Client: A phenylalanine on one of the target's helices lies against several binder side chains, in a greasy patch bordered by charges. The target is an ArsR family transcriptional regulator from an unclassified Geomicrobium.

Target sequence: MNPTAVFKALADDTRRQMIEMLRERNHSAGEFAAVFNMSKPSITNHLNILHGANLVYREKKGQYVIYSLNMTLLQEAMLWLQKMSKGDEQ

Starting minibinder: MKKAQKAFKKVVKKAGFSKKLQKKLKKIFKKYADRVEKSNKDDLKFVLYLIAFYVEVADALEDSKDKISKDKEAKVLTKALKVLLDYIKEVKKQ

A model of the two together, with the target as the first chain:
Amino acid sequence: MNPTAVFKALADDTRRQMIEMLRERNHSAGEFAAVFNMSKPSITNHLNILHGANLVYREKKGQYVIYSLNMTLLQEAMLWLQKMSKGDEQ
Amino acid sequence: MKKAQKAFKKVVKKAGFSKKLQKKLKKIFKKYADRVEKSNKDDLKFVLYLIAFYVEVADALEDSKDKISKDKEAKVLTKALKVLLDYIKEVKKQ
């Protein structure tokens, strides 16, 4: 797969911290806003970037949207990094 | 960490970059090597830092006035990634 969207999404410190939080448990946008002391629109923008890169899933549970981590995509990204580190010079 | 920094210094020096670019790239490497060392051997953090390091080096090369060819950029990124990945492997052994 082309990791361009994934790499750009993870270039931001806040989005990397959000990924670490999602590894521990699922979260709503409001929970992220409280943790980072940021407005909910700012947090939603970050979540949209992560979702557009397929790094997170989202699911409506009543009135809330709950975000969860796509760990399979992160594992694929690590495999791509390992392949890149070897290069084409065999 | 000293071995990793020395290895990275050799990569940027051999590439023939200006002193300004070499200093910037070494600063980026030290930043992520420090984060790797402080990661408490967390594999997720290793992946995230590898990606962030790659992007920051790529951006520095593309923003540089050194007129870096796409071929040289790819070779430097490959070598830079290998140095940080090798350091991650060393940290995991400790």

Consultant: That is the target's Phe7, facing the binder's third helix. All structures and outcomes here are computed, not measured. Each step makes substitutions in the binder and is compared with the template, the best design so far.

Client: What about leucine 44 to isoleucine, alanine 52 to leucine and leucine 81 to phenylalanine?

Consultant: They are predicted to destabilize the complex greatly, leaving no reliable pose. The original residues touch the target around Ile19, Arg16 and Met84, respectively. Extra bulk or altered branching may crowd these sites.

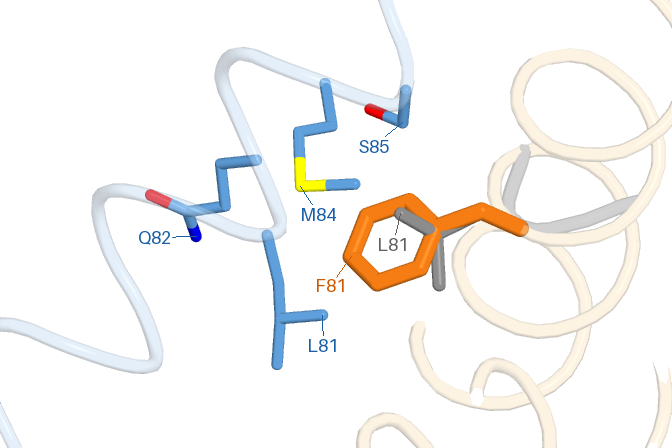
Leucine 81 to phenylalanine is overlaid on the earlier pose near target Leu81 and Met84, with old side chains gray, new ones orange and target residues blue. Only one of the repeated predictions is pictured each time, with dashes for its possible hydrogen bonds; the discussion ignores those that don't recur across predictions.

Client: Leucine 50 to methionine and tyrosine 54 to phenylalanine?

Consultant: The prediction is a less stable complex. In the third helix, Met50 keeps target Leu81 but loses Met78. Phe54 retains target Phe7 and Met84 and adds Trp80, but lacks the hydroxyl. Either loss could matter.

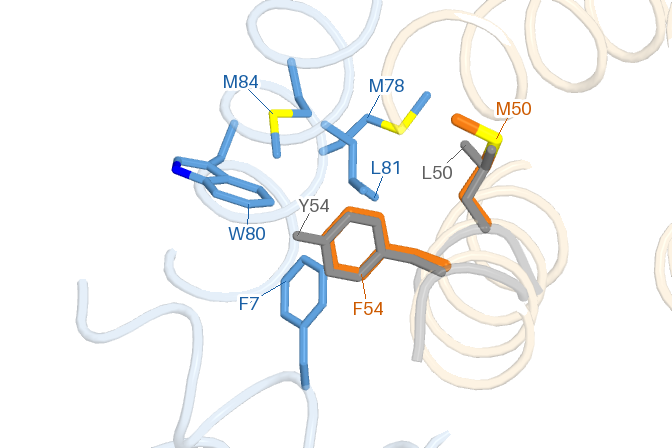
Leucine 50 to methionine and tyrosine 54 to phenylalanine, near target Phe7, Met78 and Trp80.

Client: Lysine 26 to valine, aspartate 42 to asparagine and isoleucine 51 to methionine?

Consultant: A large destabilization is predicted. Loop residue 42 loses its salt bridge to target Arg23, while Met51 trades target Leu10 for Leu74, Ala77 and Met78. Position 26 makes no lasting contact either way, and the contacts single out no cause.

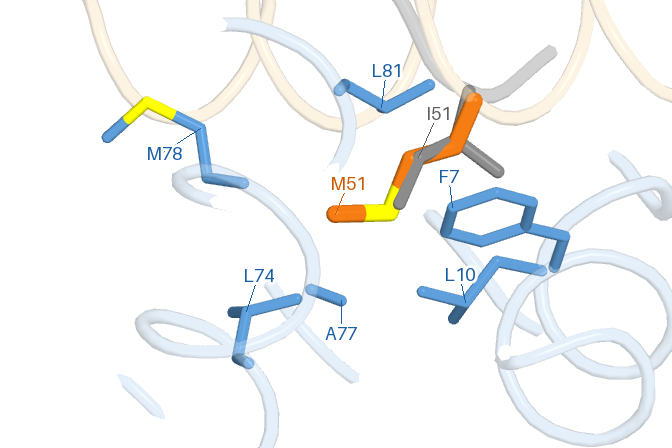
Isoleucine 51 to methionine, among target Phe7, Leu10 and Leu74.

Client: Aspartate 42 to asparagine, threonine 78 to serine and leucine 81 to valine?

Consultant: These are predicted to stabilize the complex, and all enter the template. The bridge to target Arg23 goes again, so it seems dispensable. In the fourth helix, Ser78 keeps the hydrogen bond to target Met84's backbone, and Val81 keeps leucine's partners. Smaller side chains may let the binder settle closer: its Tyr54 gains target Trp80, and its Asp59 pairs with target Lys8.

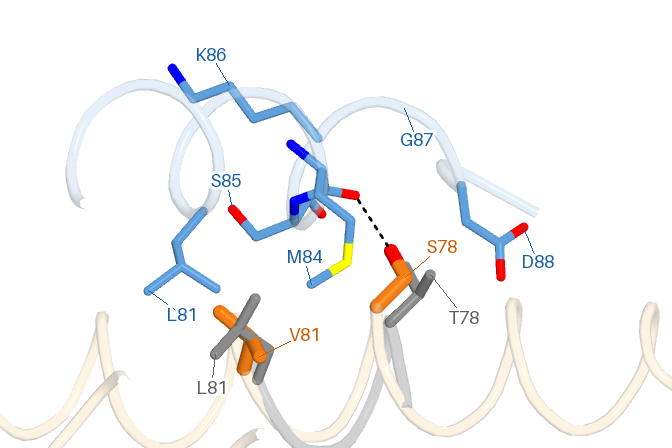
Threonine 78 to serine and leucine 81 to valine, beside target Met84 and Ser85.

Client: Alanine 52 to glutamine, tyrosine 54 to phenylalanine and lysine 75 to histidine?

Consultant: The complex is predicted to be much less stable. Gln52 and His75 gain hydrogen bonds to target Arg16 and Asp88, and Phe54 keeps its neighbors. However, salt bridges to target Asp13 and Lys8 disappear, as does contact with Ala11. New hydrogen bonds need not mean a better overall fit.

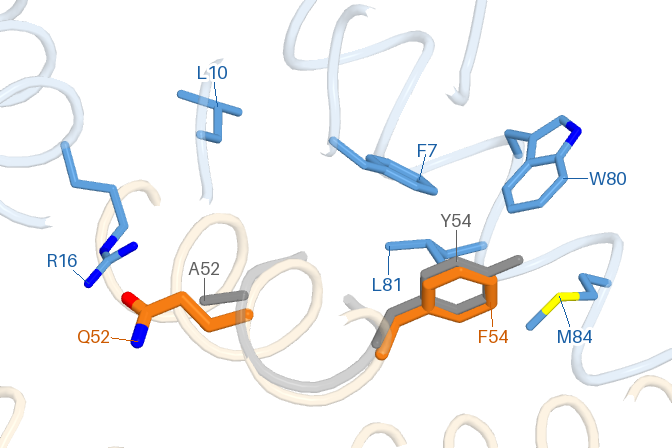
Alanine 52 to glutamine and tyrosine 54 to phenylalanine, near target Arg16 and Phe7.

Client: Tyrosine 32 to alanine and lysine 75 to tyrosine?

Consultant: The pair is predicted to stabilize the complex and joins the template. The old residues only graze target Arg16 and Asp88, and the new ones have no lasting partners. Binder Leu48 gains target Glu20, but the contacts hardly explain the improvement.

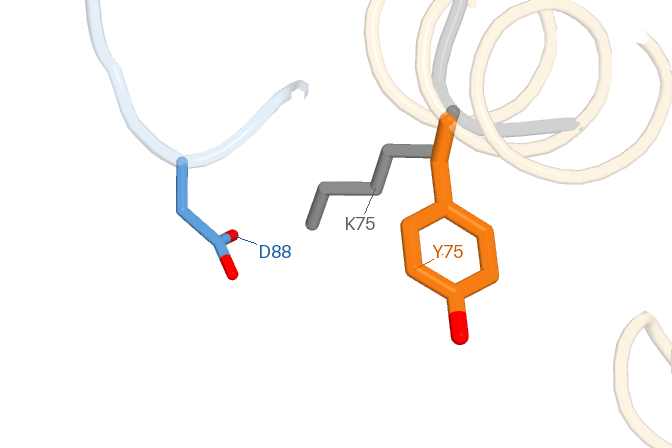
Lysine 75 to tyrosine, near target Asp88.

Client: Alanine 15 to glutamine and valine 55 to glycine?

Consultant: Predicted stability drops sharply. Position 15, in the first helix, stays clear of the target. Val55 rests against target Phe7 and Ala11, which glycine scarcely reaches. Glycine probably leaves a gap and may loosen the helix.

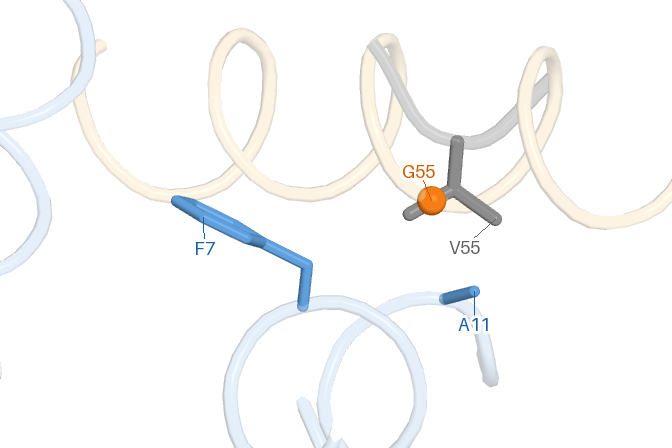
Valine 55 to glycine, facing target Phe7 and Ala11.

Client: Arginine 35 to lysine, glutamate 56 to lysine and leucine 84 to methionine?

Consultant: Predicted stability is essentially unchanged, so the template stays. Lys35 loses the salt bridge to target Asp13, Lys56 puts another positive charge near target Arg16, and binder position 84 remains out of contact. This charged edge appears tolerant.

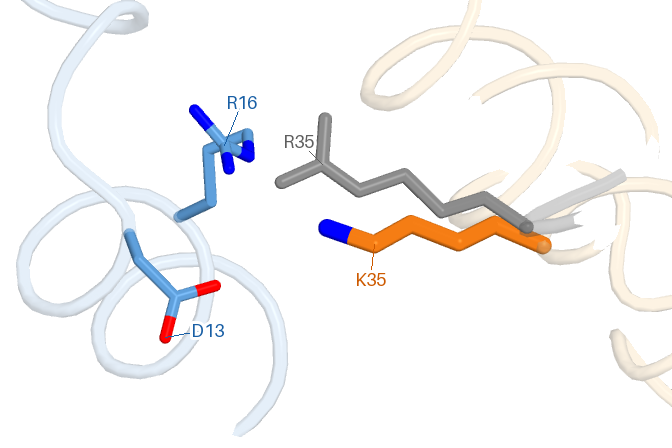
Arginine 35 to lysine, near target Asp13 and Arg16.

Client: Tyrosine 54 to glutamate and lysine 82 to leucine?

Consultant: Severe destabilization is predicted, with no dependable pose. Tyr54 lies among target Phe7, Trp80, Leu81 and Met84, whereas Lys82 only brushes target Ser85. Replacing an aromatic ring with a charge in those oily surroundings is the likelier cause.

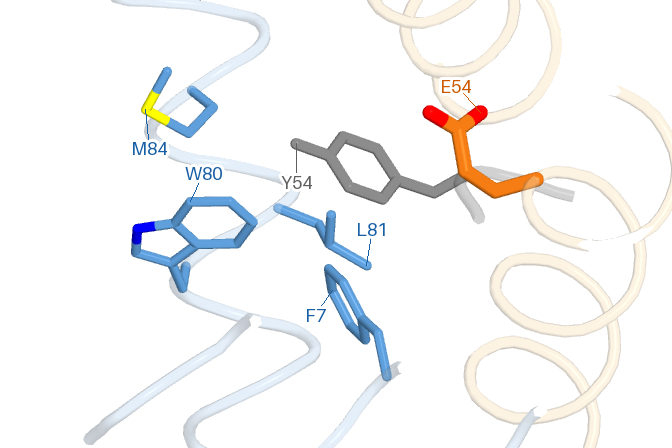
Tyrosine 54 to glutamate, among target Phe7, Trp80, Leu81 and Met84.

Client: Leucine 44 to histidine, aspartate 59 to serine and serine 78 to phenylalanine?

Consultant: They are predicted to destabilize the complex heavily, and its arrangement becomes uncertain. Leu44 covers target Ile19, Glu20 and Arg23, while Asp59 only skims target Lys8. Histidine may fit poorly, and phenylalanine cannot reproduce Ser78's side-chain hydrogen bonding to the target backbone.

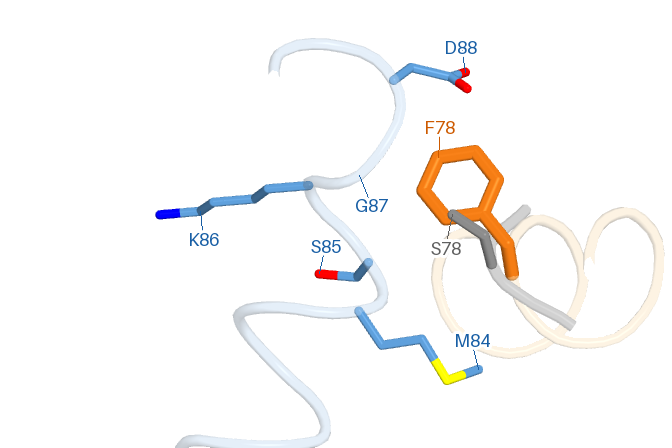
Serine 78 to phenylalanine, beside target Met84 and Ser85.

Client: Isoleucine 51 to methionine and aspartate 63 to asparagine?

Consultant: The prediction shows no real change in stability, and neither is kept. Met51 holds target Phe7 and exchanges Leu10 for Leu74, Ala77, Met78 and Leu81. Position 63 has no partner. Methionine seems acceptable here, though wider contact brings no evident gain.

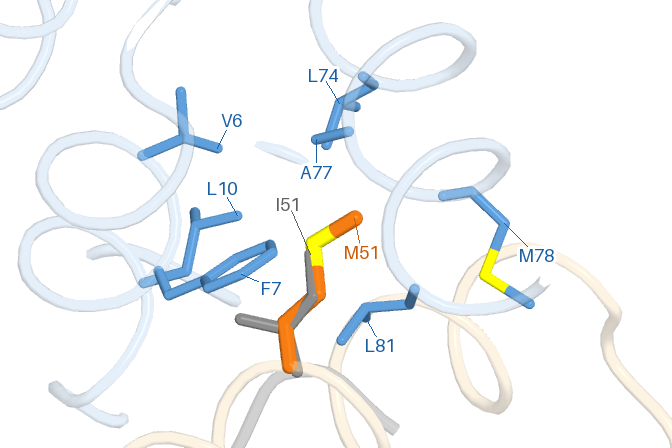
Isoleucine 51 to methionine, between target Phe7 and Met78.

Client: Isoleucine 51 to methionine, valine 55 to glutamine and alanine 58 to leucine?

Consultant: Together they are predicted to stabilize the complex, giving a new template. Met51 again reaches target Leu74, Ala77 and Met78. The longer Gln55 keeps target Phe7 and Ala11 and adds Lys8, while Leu58 makes no lasting contact. Since methionine brought no gain in the previous step, its companions probably contribute.

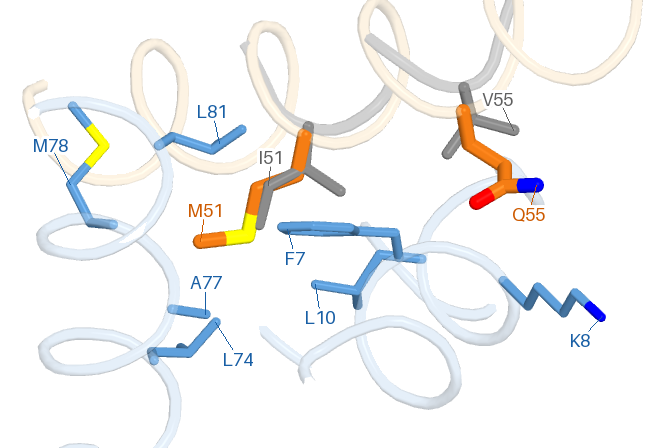
Isoleucine 51 to methionine and valine 55 to glutamine, near target Phe7, Lys8 and Met78.

Client: Leucine 48 to aspartate, leucine 50 to alanine and glutamine 55 to phenylalanine?

Consultant: A steep loss of stability is predicted, without a trustworthy pose. Aspartate brings charge where Leu48 meets target Leu10 and Ile19, alanine shortens the side chain covering target Met78 and Leu81, and phenylalanine may crowd target Phe7. Any could be responsible.

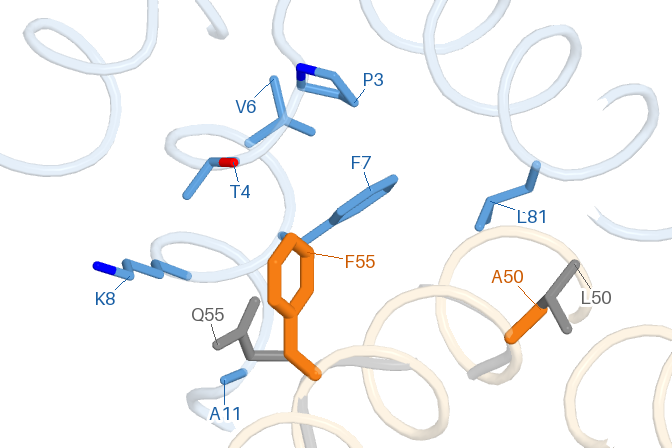
Leucine 50 to alanine and glutamine 55 to phenylalanine, overlaid on the earlier pose near target Leu81 and Phe7.

Client: Methionine 51 to isoleucine and glutamine 55 to alanine?

Consultant: This is predicted to destabilize the complex. Ile51 regains target Leu10 but gives up Leu74, Ala77 and Met78, while Ala55 retains only target Phe7. The shorter pair probably fills the site less well.

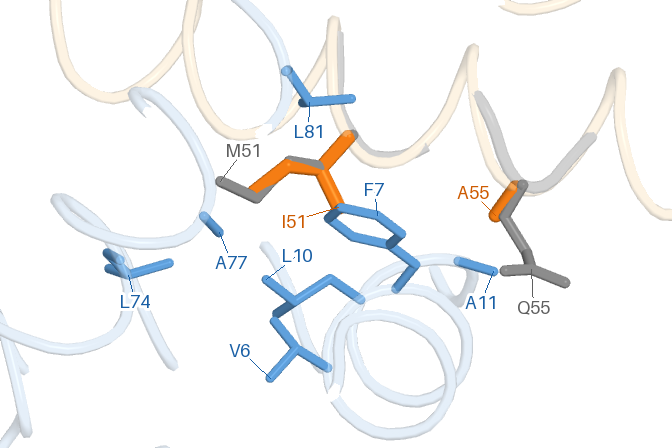
Methionine 51 to isoleucine and glutamine 55 to alanine, around target Phe7, Leu10 and Ala11.

Client: Leucine 44 to isoleucine, lysine 45 to serine and leucine 77 to valine?

Consultant: Predicted stability falls. Ile44 keeps target Arg23 but leaves Ile19 and Glu20 for Met71. Ser45 replaces a salt bridge to target Glu20 with a hydrogen bond. Val77's firmer contact with target Met84 apparently cannot compensate.

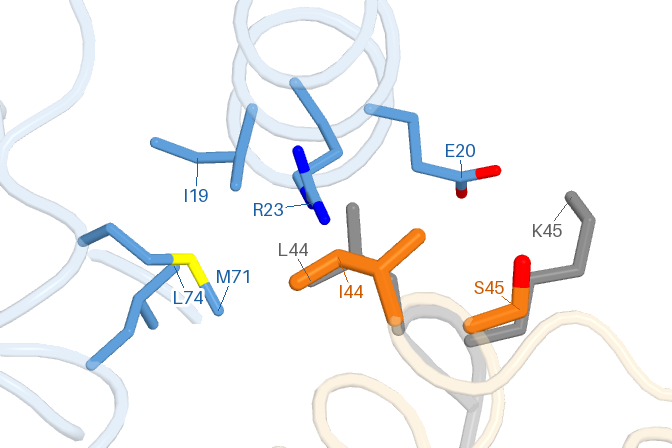
Leucine 44 to isoleucine and lysine 45 to serine, near target Ile19, Glu20 and Arg23.

Client: Leucine 44 to alanine, leucine 48 to tyrosine and leucine 77 to tyrosine?

Consultant: The predicted destabilization is large, and no convincing pose emerges. Leu44 and Leu48 share target Ile19 and Glu20, so alanine may leave a hollow while tyrosine overfills the neighboring space. Leu77 only grazes target Met84.

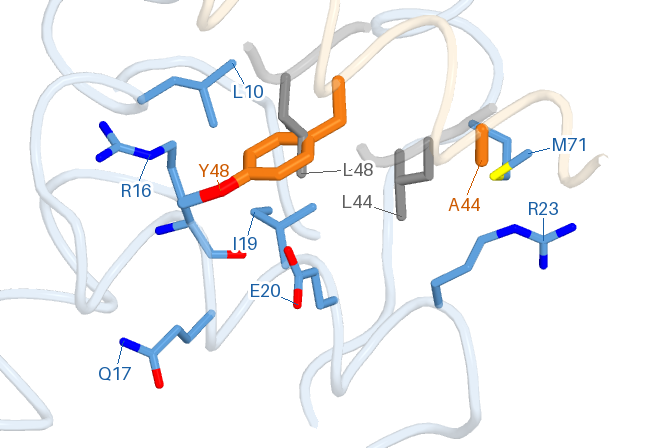
Leucine 44 to alanine and leucine 48 to tyrosine, near target Arg16, Ile19 and Glu20.

Client: Tyrosine 54 to glutamate, glutamine 55 to leucine and serine 78 to alanine?

Consultant: These are predicted to destabilize the complex drastically, leaving its pose unresolved. Glutamate again replaces the ring beside target Phe7 and Trp80, a recurring suspect. But Gln55's fit against target Lys8 may also suffer, and Ala78 lacks the hydroxyl for bonding to target Met84.

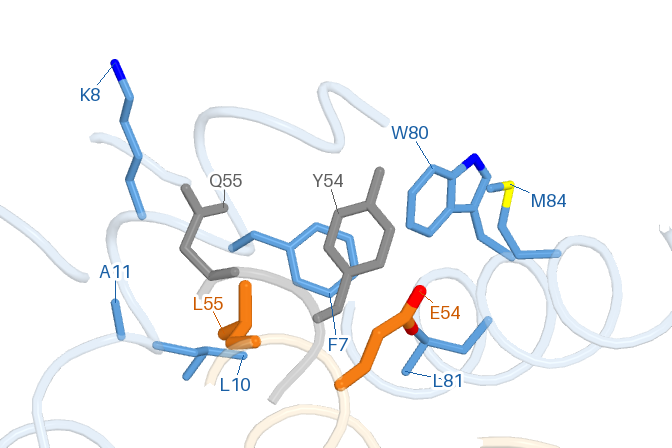
Tyrosine 54 to glutamate and glutamine 55 to leucine, near target Phe7, Lys8 and Trp80.

Client: Glutamine 55 to glycine and lysine 67 to proline?

Consultant: The complex is predicted to lose stability. Gly55 scarcely reaches glutamine's partners, target Phe7, Lys8 and Ala11, and loop position 67 touches nothing steadily. Binder Leu58 and Asp59 now engage target Lys8, perhaps cushioning the loss.

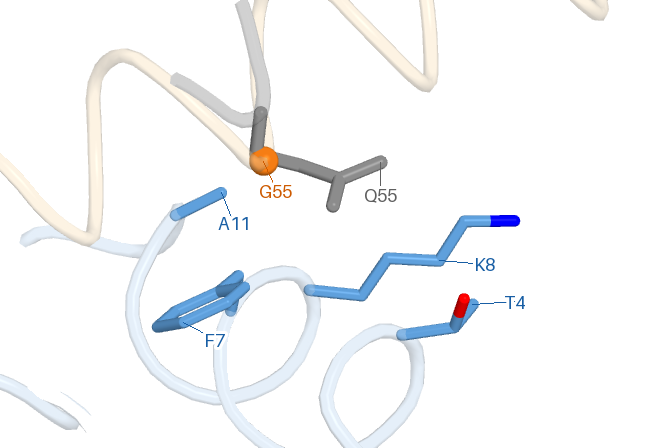
Glutamine 55 to glycine, facing target Phe7, Lys8 and Ala11.

Client: Which design comes out best?

Consultant: The template carrying Ala32, Asn42, Met51, Gln55, Leu58, Tyr75, Ser78 and Val81. Its predicted complex is far more stable than the starting one, with a confidently modelled interface.

Its sequence: MKKAQKAFKKVVKKAGFSKKLQKKLKKIFKKAADRVEKSNKNDLKFVLYLMAFYQEVLDALEDSKDKISKDKEAYVLSKAVKVLLDYIKEVKKQ

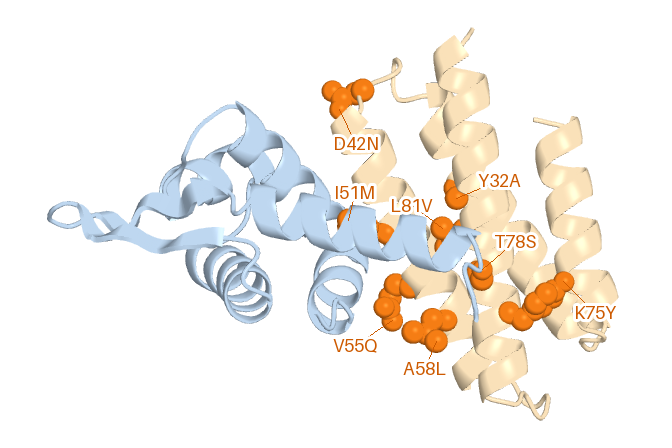
The whole final complex, with the target pale blue, the binder pale orange and side chains that differ from the start as orange spheres.

Client: What does this target want from a binder?

Consultant: The predictions favor a largely hydrophobic third helix, though grouped substitutions leave individual roles uncertain. Binder Leu44 and Leu48 cover target Ile19, and Lys45 pairs with target Glu20. Val47, Leu50 and Met51 meet target Met78, while small Ala52 sits against target Arg16. Tyr54 fills the patch at target Phe7 and Trp80, and Gln55 spans target Phe7, Lys8 and Ala11. In the fourth helix, compact Ser78 and Val81 suit target Met84, with serine bonding to its backbone.

Salt bridges to target Asp13 and Arg23 look optional. The predictions argue against negative charge at binder positions 48 and 54, glycine at 55, replacing Leu44, and bulky rings at 48, 78 or 81.